User: The target is a bacterial DinB family protein, with this sequence: MTAVTIARLIRNSDHAQLTRAPASGKWSIRDILCHLADCEVTFAFRLRQTIAEAHHVIQPFDQDGWASPYPALDARDALDAFGAFRRWNMLLIHAVGANAESKPVVHPERGEMTFRTIIETMAGHDMNHLRQIENLI
The starting design is a 63-residue minibinder: MTKKEKAIRGINRIKDEADEKFGRAYINALELGMSEEELDKISEAHNEVMDKLYDARYEVKKR

Backbone model:
Amino acid sequence: MTAVTIARLIRNSDHAQLTRAPASGKWSIRDILCHLADCEVTFAFRLRQTIAEAHHVIQPFDQDGWASPYPALDARDALDAFGAFRRWNMLLIHAVGANAESKPVVHPERGEMTFRTIIETMAGHDMNHLRQIENLI
Amino acid sequence: MTKKEKAIRGINRIKDEADEKFGRAYINALELGMSEEELDKISEAHNEVMDKLYDARYEVKKR
């Protein structure tokens, strides 16, 4: 569980460690956690809209534009939000089962996808950002 | 949109696609029952690609 692993990694980290950028223009652990939470919100919409609509078209978002309030946010609050959204998303994925995996969806910039493609992206996104956090501990 | 913004969005699109493709490879490998050591090779390749894309985007953002 990505959220549990991250909670363990930052258990003893103080505010300075969580908010320190490794270089100008690069994200701190707090920023990465906020980004994980925001992405999980977008995954939540995409999963549910793909189930609910015959031919859903994903609305892209601007991650840099969404990141502007991150300096005002708390790392542990972001982690808690990510964990809660992930739990809710996993409940949906389990409930709809394997039959939903092939349900089509279109990303206007990336092309044709399925419900399973969203899940695969969630997994890769976790892997990337977990490693990024590990390197900053 | 500026040329800088177009370049950043292009790199972000590639990063998103990389997460998708490596995530798919990892999930498929899990379903085959591959060992943790074998799965680590997929994760390592993914991390290297993402690190290079992150660095490329950083150079664009510095402009």
Where does it sit?

Expert: Its two helices cover a helical stretch of the target from R116 to Q132, also reaching E109, R110, Q63, D64 and the A23 to W27 loop. All structures and binding changes here come from a computational model, not from measurement.

User: The first round is D16->G/E20->T/F22->Y, in helix 1. What happens?

Expert: Binder D16 and E20 contact target R110, E20 also lies near target E120, and F22 has no steady partner. The modelled interaction gets stronger, making this the current lead. G16 keeps the backbone hydrogen bond to R110, T20 hydrogen-bonds to R110 and T121, and Y22 grazes M127. Less repulsion from E120 may help, though the three effects are not separated.

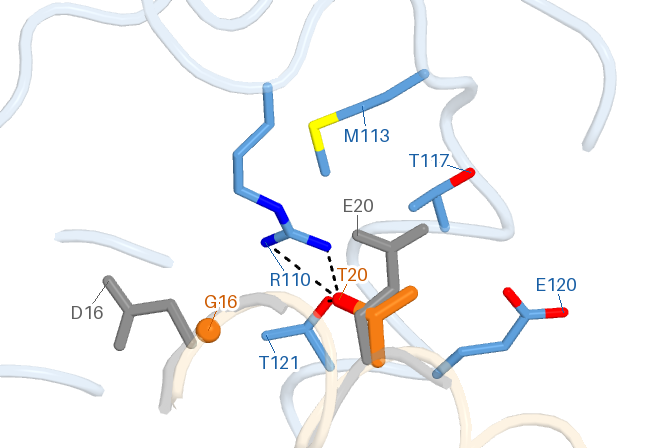
E20->T and D16->G near target R110, E120 and T121, with old side chains gray, new ones orange and target residues blue. Here and below, any dashes link polar atoms that lie close in one sampled model; some don't hold up in repeat predictions, and the text doesn't count them.

User: What about reverting with Y22->F?

Expert: Y22 only brushes target M127, yet the reversal is predicted to be very damaging. F22 still brushes it, but binder D19 loses contact with target G124 and H125. The hydroxyl may help seat helix 1, so Y22 stays.

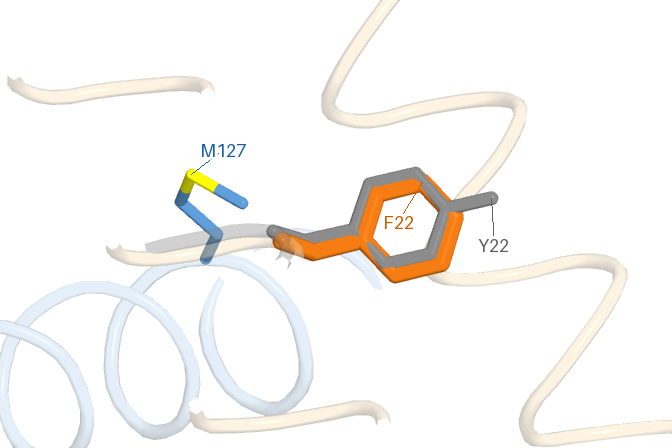
Y22->F beside target M127.

User: And H46->T, in helix 2?

Expert: H46 hydrogen-bonds to the target's G124 backbone and rests against G124, M127 and N128. The modelled interaction weakens. Threonine keeps only the M127 contact, probably being too short to reach G124.

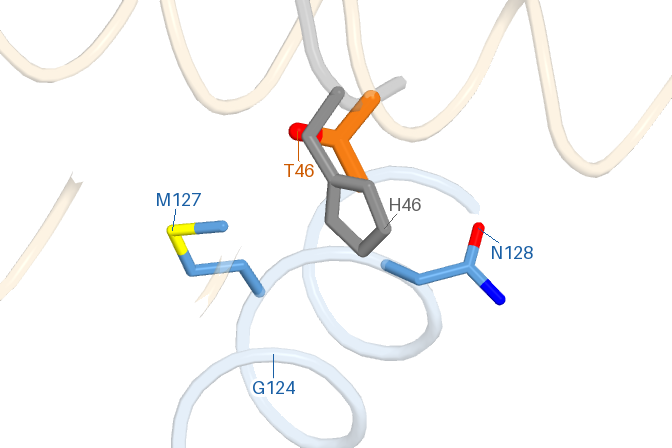
H46->T with target G124, M127 and N128.

User: How does R24->F/K61->G fare?

Expert: Binder R24 and K61 form salt bridges with target E120 and D64, respectively. Replacing them is predicted to be severely damaging. No reliable pose emerges, so lost charge pairing is only a plausible explanation.

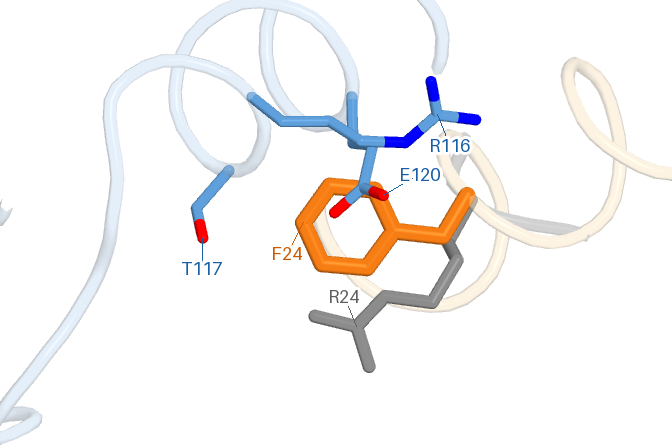
R24->F, overlaid on the lead's pose, near target R116, T117 and E120.

User: What does Y26->F/Y58->I do?

Expert: Y26 leans on target M127, while Y58 lies against target G25 and K26 and hydrogen-bonds to the S24 backbone. The modelled interaction gets weaker. F26 retains M127, but I58 has no lasting contact, suggesting that the lost hold on the loop is responsible.

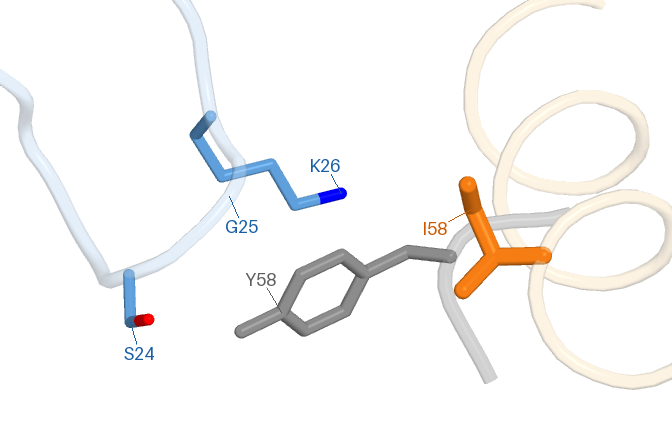
Y58->I beside target S24, G25 and K26.

User: And R13->K/H46->Y/Y58->Q?

Expert: R13 skims target E109 and R110, while H46 and Y58 make their bonds to the target backbone. This round is predicted to be highly damaging. K13 and Y46 both sit against the target, but those bonds vanish and Q58 merely grazes target D64. Losing both anchors is a likely cause.

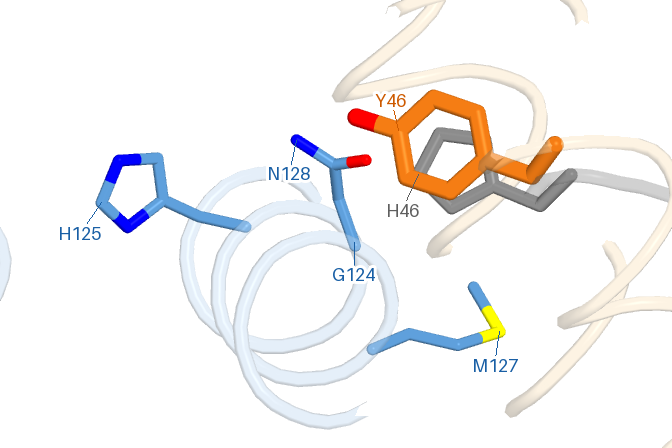
H46->Y with target G124, H125, M127 and N128.

User: What about E17->V/G23->M/E31->M?

Expert: In helix 1, E17 touches target R110, G23 lightly meets the target helix around A123, and E31 pairs with target R116. The modelled interaction becomes much weaker. The binder shifts pose: V17 loses contact, M23 meets target A123 and M127, and M31 reaches target G97 and E101. Methionine may be too bulky for the space glycine occupies.

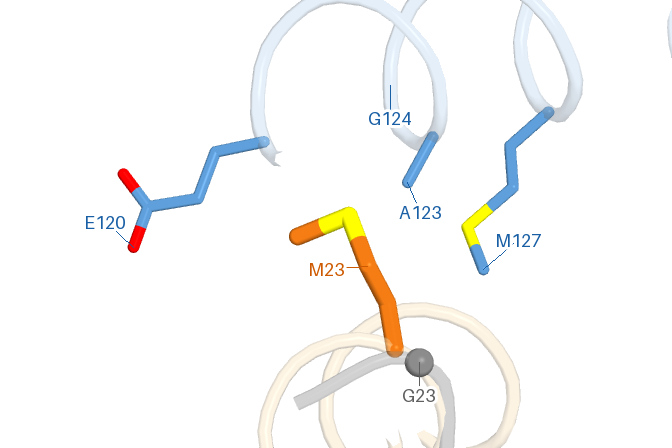
G23->M near target E120, A123, G124 and M127, with the lead overlaid on the variant's pose.

User: How does L30->K/D55->E fare?

Expert: L30, in helix 1, has no steady partner, and D55, in helix 2, forms a salt bridge with target K26. The pair is predicted to be advantageous and joins the current lead. K30 remains unengaged and E55 keeps the bridge, so the contacts do not explain the gain.

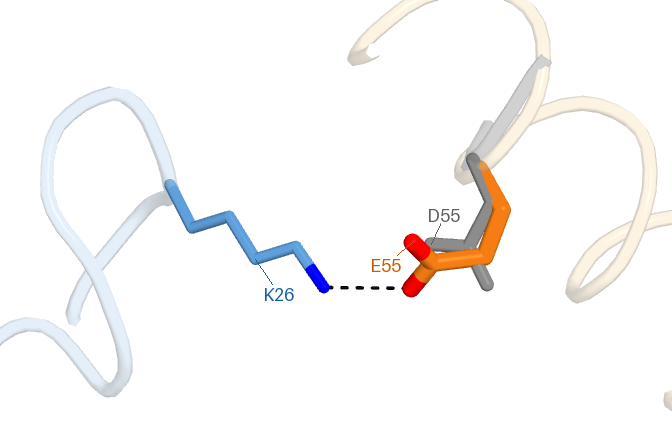
D55->E beside target K26.

User: What follows from E17->D/H46->S?

Expert: E17 rests on target R110, while H46 bonds to target G124 and touches M127. The result is a weaker modelled interaction. D17 gains a salt bridge to R110, but S46 only skims M127 and N128, probably too small to replace the ring.

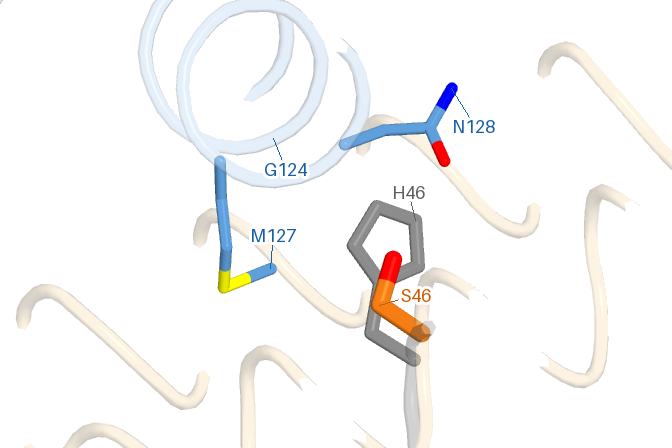
H46->S with target G124, M127 and N128.

User: And K6->R/S43->V/H46->S?

Expert: K6 has no steady contact, and S43 grazes target M127, a turn from H46 and its G124 bond. The combination is predicted to be tolerated, leaving the lead unchanged. R6 stays unengaged and S46 lacks the bond, but V43 settles against M127. That hydrophobic contact may offset the missing histidine.

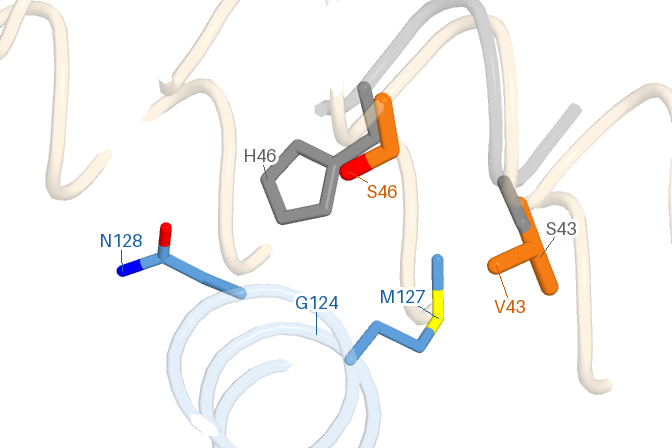
H46->S and S43->V near target G124, M127 and N128.

User: What about E17->D/H46->S/M50->V?

Expert: Alongside the residues contacting target R110 and G124, this changes M50, which lies against target N128. The modelled interaction weakens. D17 pairs with R110, S46 hydrogen-bonds to N128 and V50 still touches it, but binder Y54 slips off target K26. Shortening two side chains may unsettle helix 2.

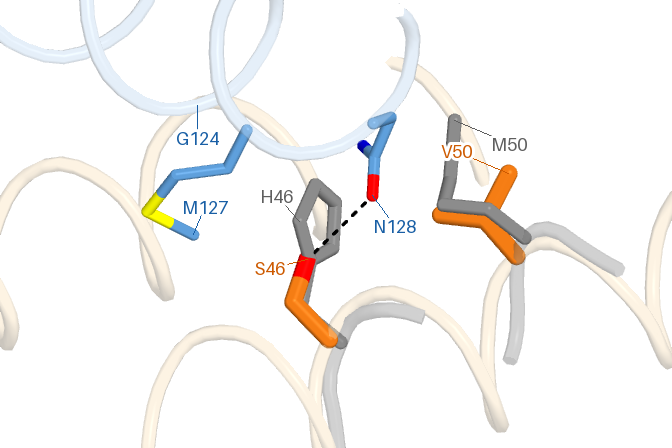
H46->S and M50->V near target G124, M127 and N128.

User: And M50->V alone?

Expert: Changing just this partner of target N128 is predicted to be very damaging. V50 still meets N128, but binder Y54 loses both its contact with target K26 and its hydrogen bond to the W27 backbone. Long, flexible methionine may position helix 2 in a way that short, branched valine cannot.

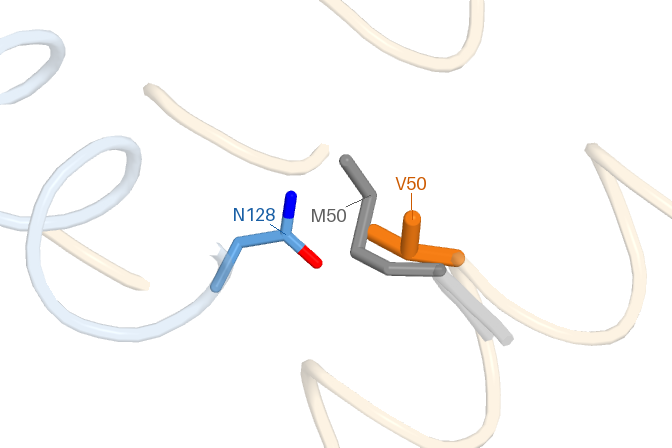
M50->V beside target N128.

User: What does R13->K/E17->D/E31->A do?

Expert: These residues contact target E109, R110 and R116, respectively. The modelled interaction is essentially unchanged, and the lead stays. K13 touches E109 and R110, D17 forms a salt bridge with R110, and A31 gives up the bridge to R116. Either that bridge is dispensable or the new contacts compensate.

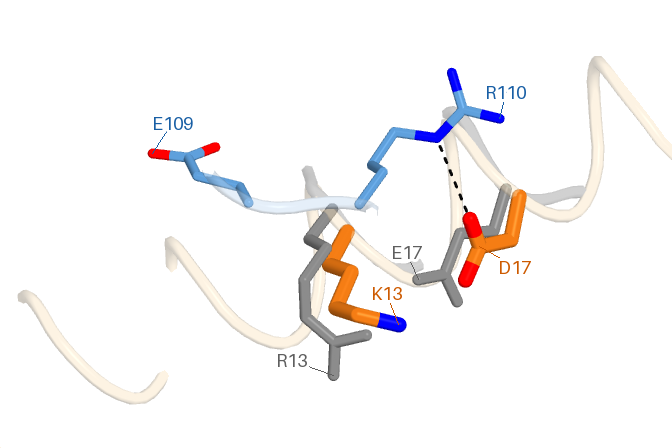
R13->K and E17->D with target E109 and R110.

User: How about R13->K/M50->V?

Expert: R13 rests against target E109, and M50 against target N128. A far weaker interaction is predicted. K13 adds contact with R110 and V50 keeps N128, but binder Y54 again releases the loop, pointing to valine as the cause.

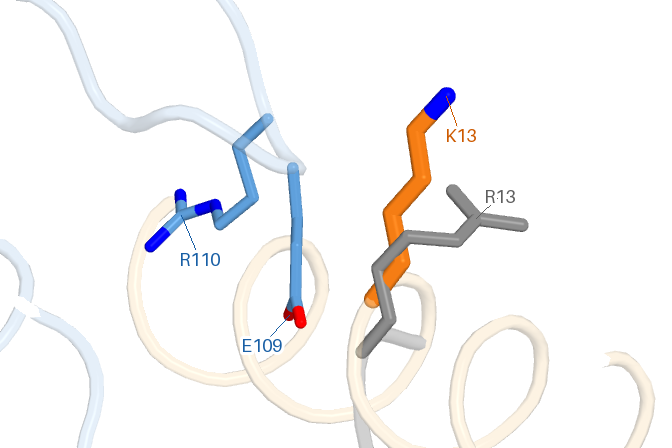
R13->K beside target E109 and R110.

User: And E17->D/S43->V/M50->V?

Expert: The original residues meet target R110, M127 (lightly) and N128. This round is predicted to be strongly damaging. D17 pairs with R110, V43 meets M127 and V50 retains N128, yet binder H46 loses its backbone bond and Y54 its loop contacts. The additions apparently cannot make up for V50.

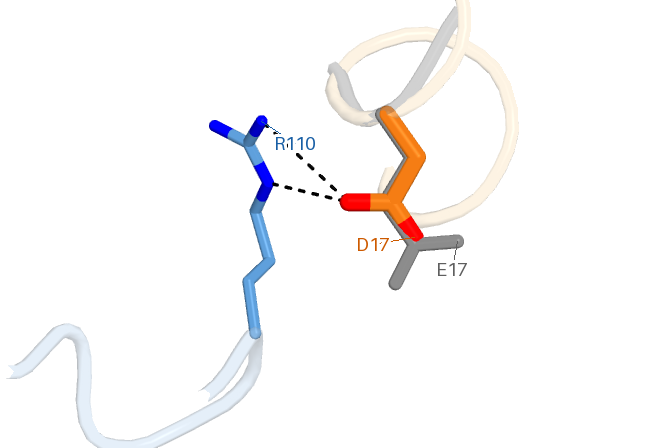
E17->D beside target R110.

User: What happens with N12->D?

Expert: N12, in helix 1, makes glancing contact with target Q63. The modelled interaction gets stronger, so the substitution is kept. D12 still only grazes Q63, while binder R57 gains a salt bridge with target D64. The new negative charge may help orient R57, an indirect effect.

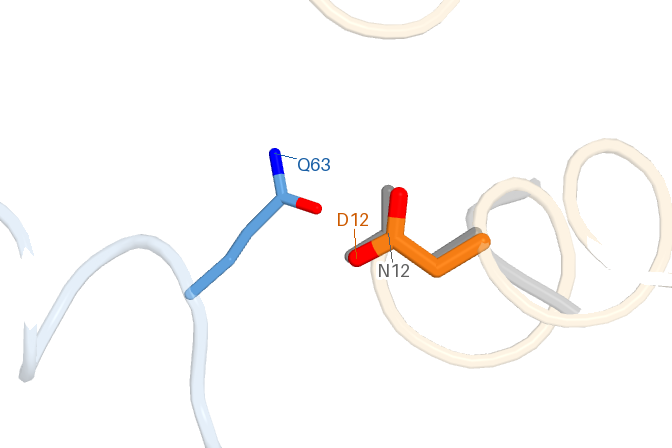
N12->D beside target Q63.

User: Which design is best overall, and what does this target want?

Expert: The best is the current lead: MTKKEKAIRGIDRIKGEADTKYGRAYINAKELGMSEEELDKISEAHNEVMDKLYEARYEVKKR
It carries N12->D/D16->G/E20->T/F22->Y/L30->K/D55->E, and its modelled interaction is much stronger than the starting design's.

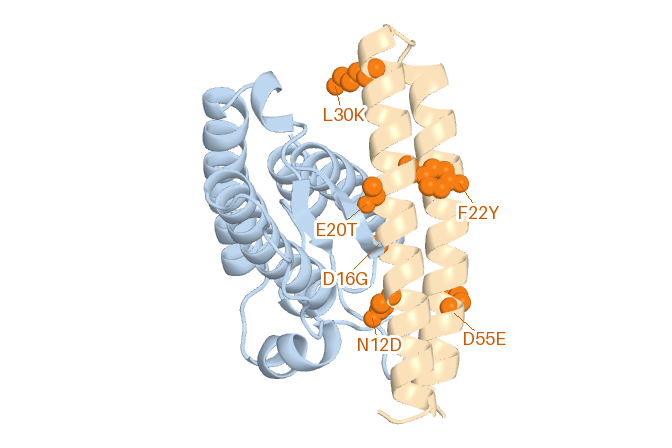
The final complex, with the target pale blue, the binder pale orange and substituted side chains as orange spheres.

On helix 1, the predictions favor tyrosine over phenylalanine at 22 and aspartate over asparagine at 12, although both hardly touch the target. They also favor glycine at 16 with a small, neutral hydrogen-bonding residue at 20, facing target R110 and T121, though neither is tested alone.

On helix 2, they favor histidine at 46 for the target's G124 backbone, methionine at 50 against N128, and tyrosines at 54 and 58 for the S24 to W27 loop. Complementary charges surround these: binder R24 faces target E120, E55 faces K26, and R57 and K61 face D64.

They argue most consistently against valine at 50, and against shrinking H46 without compensation nearby. On evidence from combined substitutions only, they also discourage bulk at 23, replacing Y58, and removing the positive charges at 24 and 61 together.